# Fitting a minibinder to the molybdopterin synthase catalytic subunit

The surface this binder covers is built from two helices, neighbouring strands and the loops between them, and it mixes aromatic and aliphatic side chains with several lysines. It belongs to the catalytic subunit of molybdopterin synthase from Gammaproteobacteria. The 80-residue minibinder lies across it using its first and fourth helices.

Target sequence: MLKQEISIQTDDFSLADEVALLEKDNVTDGAVVTFTGRVRNNNNGNSVTTLTLEHYPGMTEKSLAKIIIQAKERWNIGRVKVIHRIGELSIGDQIVFVGVTSKHRQDAFAANEFIMDYLKVKAPFWKKEQITDDGQTSENWLDAKNSDSDKADLWS

Starting binder: QTEAEETMDEFLAWVRKLAEEAGDDFEPIRRHFDGVDADDEAALRAAQRRVLAELENDELRQRLAPAFEISLYVLRLLRR

All the structures and effects on binding here come from computation, not experiment. Each mutant is made from the current lead and compared with it, beginning with the starting binder.

## F11→Y, I70→M and L77→Y

On binder helix 1, F11 rests against target M59. On helix 4, I70 meets target P124, and L77 lies against target S63, K66 and I67. This variant is one to drop, as it is predicted to bind worse. It has no reliable docked position, and the loss cannot be assigned to any one mutation.

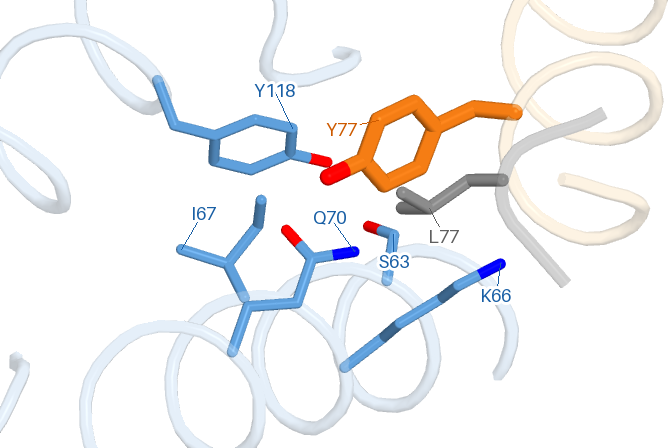
L77→Y near target S63, K66 and I67, with the old side chain in gray, the new one in orange and target residues in blue. In every panel, a dashed line is a polar contact in that particular model; only those that persist from model to model count as bonds in the text.

## L77→K

A lysine replaces the binder leucine that touches target S63, K66 and I67. Predicted affinity goes down. The model settles on no convincing pose, but a positive charge would plausibly sit badly beside the target's own K66 and its nonpolar I67.

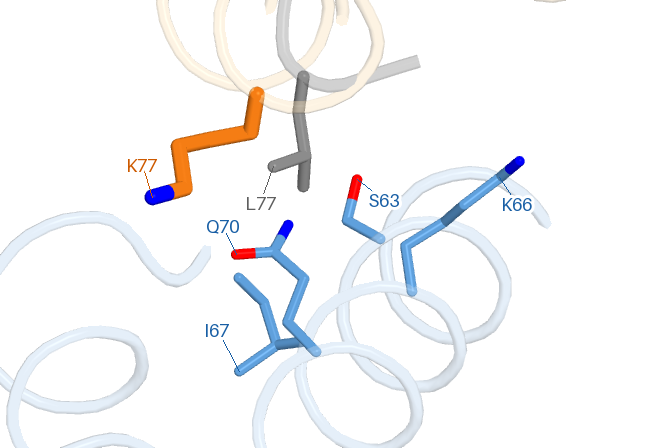
L77→K with target S63, K66, I67 and Q70.

## I70→F

Binder I70, which contacts target P124, becomes an aromatic residue. Relative to the current lead, predicted binding improves greatly, and the mutation is carried forward. The ring keeps P124 and also reaches target Y56, M59 and T60, suggesting that it fills a hydrophobic hollow that isoleucine leaves partly empty. Binder E59 gains a hydrogen bond to target W141, while the backbone of binder A67 loses one to target Y56.

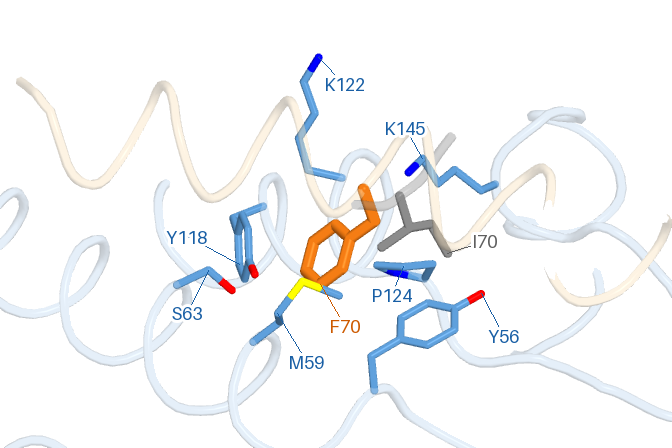
I70→F among target Y56, M59, Y118 and P124.

## L77→F

The binder leucine against target S63, K66 and I67 gives way to a larger hydrophobic residue. This variant is dropped, with far worse predicted binding. The phenylalanine touches target K66 and Q70 but leaves S63 and I67. Hydrophobicity alone seems insufficient here, perhaps because a flat ring cannot nestle against the target helix as leucine does.

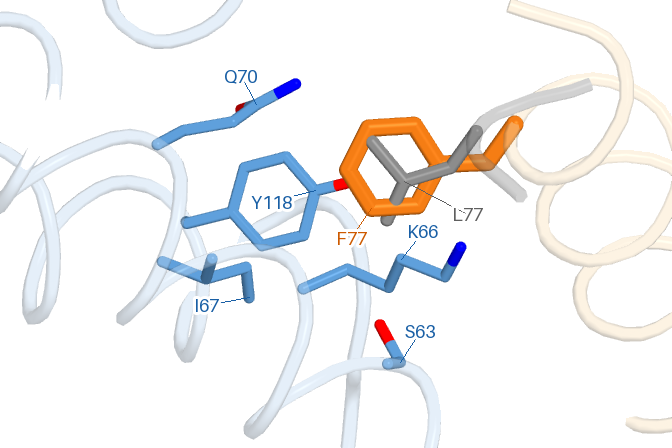
L77→F beside target S63, K66, I67 and Q70.

## A67→E

Binder A67, a small residue against target Y56, becomes glutamate. Computed affinity falls. The glutamate keeps Y56 and hydrogen-bonds to target W126, but the hydrogen bonds from binder T7 to target K62 and binder E59 to target W141 disappear. The new bond probably does not repay the cost of fitting a longer, charged side chain among aromatic rings.

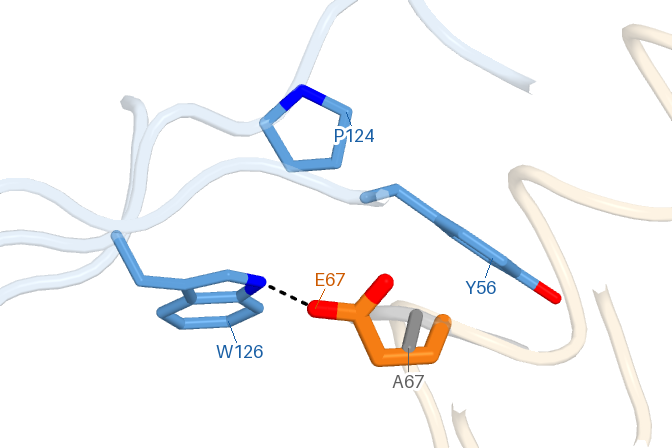
A67→E with target Y56, P124 and W126.

## F11→D, L64→F and L78→F

Binder F11 contacts target M59, while binder L64 and L78 only graze target W126 and K62, respectively. Against the current lead, predicted binding deteriorates sharply. There is no trustworthy pose to inspect. An aspartate in a hydrophobic position, or the added bulk of two rings, might disturb the binder's own packing.

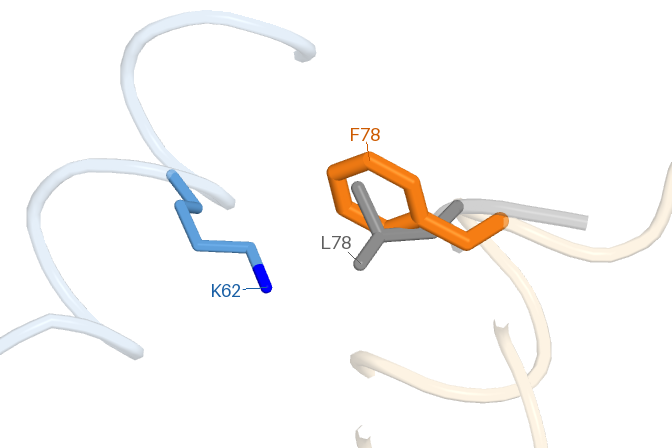
L78→F beside target K62.

## R63→A, P66→V and R80→H

Binder R63 forms a salt bridge with target E54 and, like binder P66, leans on target W126. Binder R80 makes a backbone hydrogen bond to target K66. The variant is predicted to bind worse and is set aside. All three replacements make only glancing contact with the target. Losing the salt bridge may matter, but its effect is not isolated.

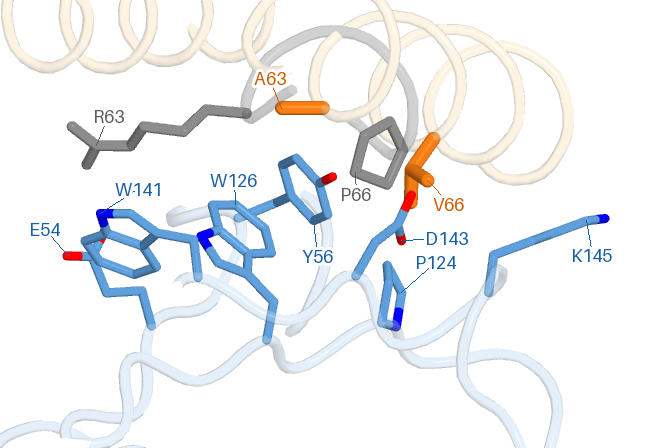
P66→V and R63→A near target E54, Y56, W126 and W141.

## S71→I

Binder S71, which touches target M59, becomes isoleucine. Predicted affinity drops steeply. The isoleucine still contacts M59, but binder F11 loses its contact there, and binder A67 comes away from target Y56. A nonpolar side chain that branches close to the backbone may crowd this spot and unsettle its neighbours.

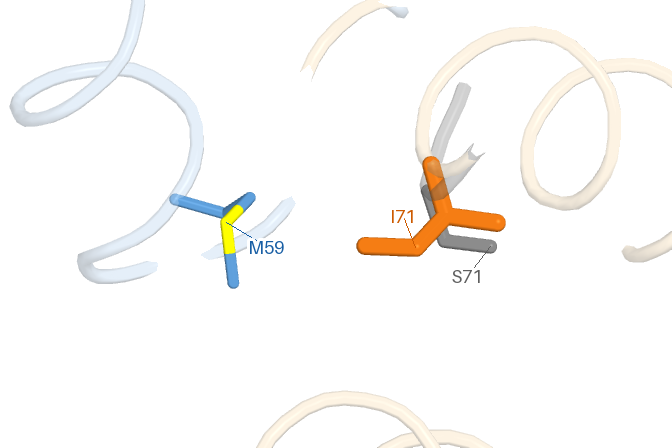
S71→I next to target M59.

## F70→H

Binder F70, spanning target Y56, M59, T60 and P124, is exchanged for a smaller, polar ring. Compared with the current lead, modelled binding is much weaker. Histidine keeps Y56 and P124 and hydrogen-bonds to the backbone of target K122, but loses M59 and T60. Isoleucine also misses those residues, which suggests that the site rewards nonpolar contact across its full width.

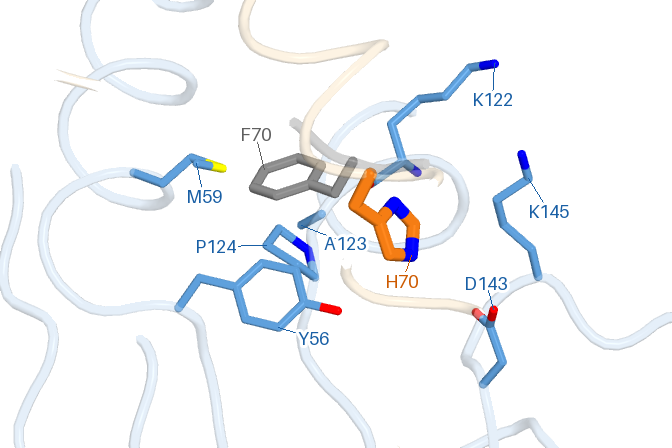
F70→H among target Y56, M59, K122 and P124.

## E59→V, A67→E and L77→Y

Along binder helix 4, E59 hydrogen-bonds to target W141, A67 touches target Y56, and L77 covers target S63, K66 and I67. This variant is discarded, being predicted to bind far worse. Its placement on the target is uncertain. A67→E is already unfavorable alone, and the other two mutations may add to the cost.

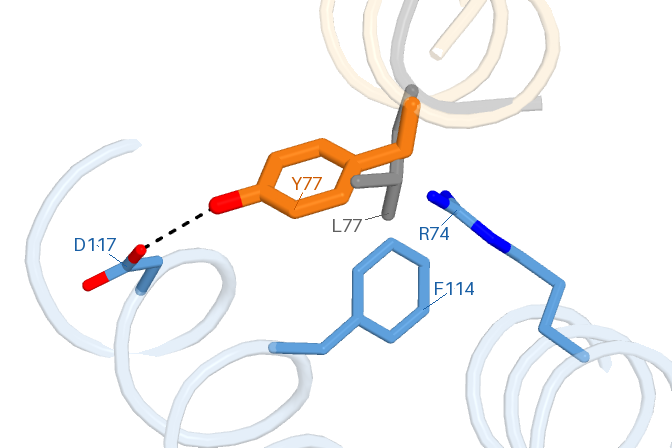
L77→Y, with the old binder laid onto the new pose, near target R74, F114 and D117.

## W14→Y

On binder helix 1, W14 lies against target Y56 and P57 and is replaced by tyrosine. Predicted affinity goes up, and this mutant becomes the current lead. Tyrosine keeps both contacts and adds target W126, so the smaller ring may fit this aromatic patch more neatly. The gain comes even though binder E59 loses its hydrogen bond to target W141 and binder E21 moves near the like-charged target E54.

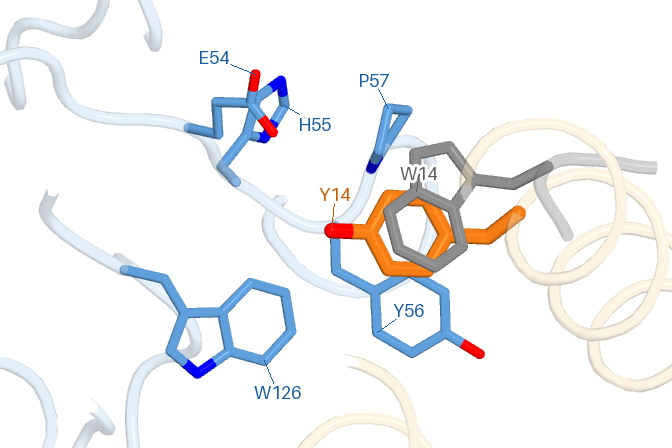
W14→Y with target Y56, P57 and W126.

## E10→H, F11→M and R80→Q

Binder E10 touches target G58 and forms a salt bridge with target K62. In the current lead, binder F11 only brushes target Y56 and M59, and binder R80 grazes target Q70. Relative to that lead, predicted binding improves, and all three mutations are carried forward.

H10 gives up the salt bridge and lies over target G58 and M59, while binder E3 now pairs with K62. M11 remains peripheral. Q80 hydrogen-bonds to target Q70 and makes a backbone hydrogen bond to target K66, which may secure the binder's C-terminus. The bond from binder E59 to target W141 also returns. No single mutation can be given the credit.

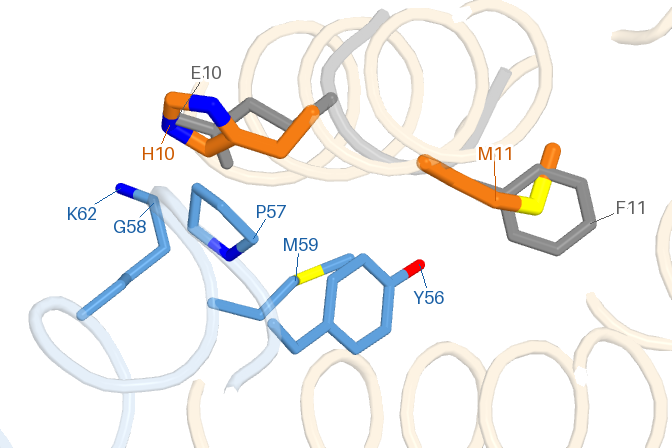
E10→H and F11→M near target Y56, G58, M59 and K62.

## H10→A

Binder H10, over target G58 and M59, is trimmed to alanine. The variant shows no real gain or loss in predicted binding, so the current lead stays. Alanine still touches M59 but not G58, suggesting that the histidine ring contributes little.

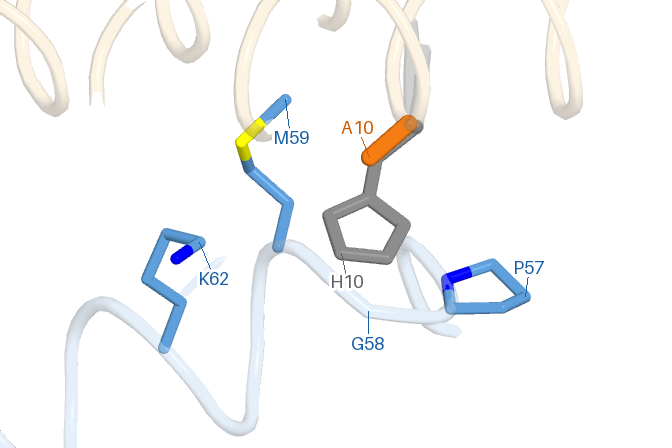
H10→A with target P57, G58, M59 and K62.

## H10→D

The same binder histidine, on target G58 and M59, becomes aspartate. Computed affinity is essentially flat, and H10 is retained. Aspartate keeps G58 and forms a salt bridge with target K62, while binder E3 and E6 lose theirs. The lysine appears simply to trade acidic partners.

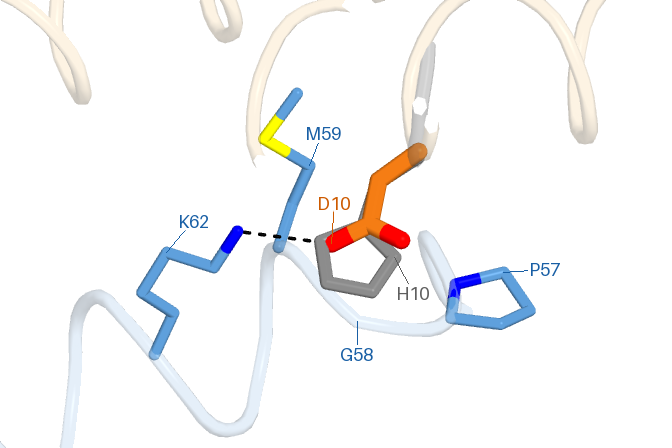
H10→D beside target G58, M59 and K62.

## T7→D, Y14→F and A67→L

Binder T7 contacts target M59, binder Y14 covers target Y56, P57 and W126, and binder A67 sits against Y56 and W126. Against the current lead, predicted binding deteriorates greatly. D7 pairs with target K62 as binder E6 loses that salt bridge. Both F14 and L67 pick up M59 and lose W126, and binder H10 loses its packing. Uncovering W126 could contribute, though the mutations cannot be separated.

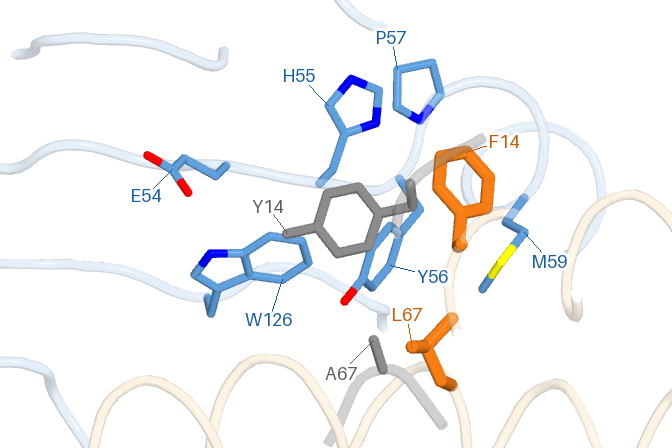
Y14→F and A67→L among target Y56, P57, M59 and W126.

## H10→W, M11→I and L77→M

Binder H10 rests on target G58 and M59, binder M11 skims target Y56 and M59, and binder L77 fits against target S63, K66 and I67. This variant is one to drop, with far weaker binding expected. The whole binder shifts on the target. W10 keeps the histidine's partners and I11 contacts Y56, but M77 leaves the leucine's site for target K122. That departure could be either a cause or a consequence of the shift.

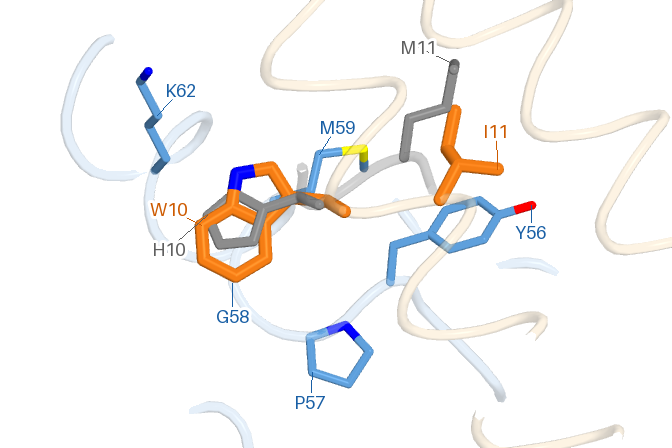
H10→W and M11→I near target Y56, G58 and M59.

## Y14→K, V74→L and Q80→Y

Binder Y14 lies on target Y56, P57 and W126, binder V74 touches target M59, and binder Q80 hydrogen-bonds to target K66 and Q70. Predicted affinity falls a long way. No dependable pose emerges, so contacts cannot explain the result, although a lysine seems a poor substitute for a ring on that aromatic patch.

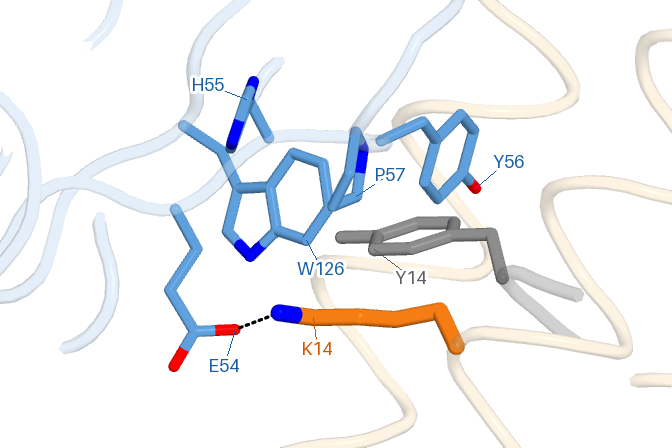
Y14→K with target E54, Y56, P57 and W126.

## S71→Q

Binder S71, which in the current lead hydrogen-bonds to target Y56, becomes glutamine. Predicted binding remains about the same, and serine stays. Glutamine trades the hydrogen bond for contact with target M59. Since this longer residue is tolerated, the trouble with isoleucine is more likely its branching or lack of polarity than its size.

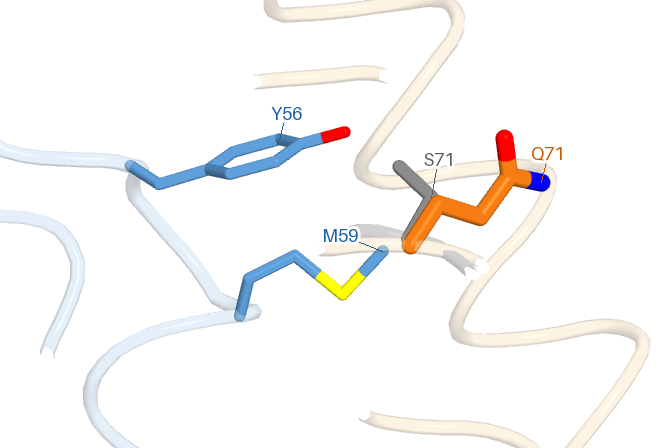
S71→Q beside target Y56 and M59.

## The design with E10→H, F11→M, W14→Y, I70→F and R80→Q

The best design of the series carries these five mutations. It is predicted to bind far better than the starting binder, and its interface is modelled with confidence.

Final sequence: QTEAEETMDHMLAYVRKLAEEAGDDFEPIRRHFDGVDADDEAALRAAQRRVLAELENDELRQRLAPAFEFSLYVLRLLRQ

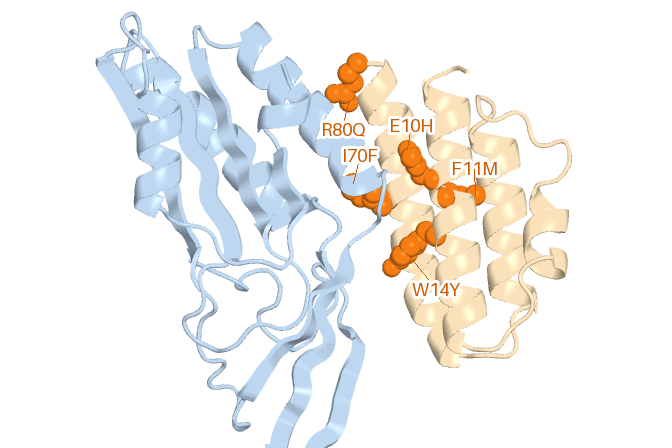
The whole final complex, with the target in pale blue, the binder in pale orange and the side chains that differ from the start as orange spheres.

## What this target wants from a binder

The predictions favor close nonpolar packing around target Y56, M59, P124 and W126. The clearest preference is for phenylalanine at binder position 70, where isoleucine and histidine cover less of the hollow. At position 14, tyrosine is preferred to tryptophan against target Y56, P57 and W126. Position 77 favors leucine against target S63, K66 and I67: lysine and phenylalanine each weaken predicted binding, as does every combination that replaces it.

Between these anchors, the predictions favor a small alanine at binder position 67 and a polar serine or glutamine at 71. They argue against glutamate at the first and isoleucine at the second.

The rim is largely polar. Binder E3 and E6 pair with target K62, binder R63 pairs with target E54, and binder E59 and Q80 hydrogen-bond to target W141 and Q70, respectively, although none of these binder residues is tested alone. Binder position 10 is permissive, taking histidine, alanine or aspartate about equally. The trade to avoid is giving up a snug nonpolar fit at the centre for a new hydrogen bond, which lowers predicted affinity at both binder positions 67 and 70.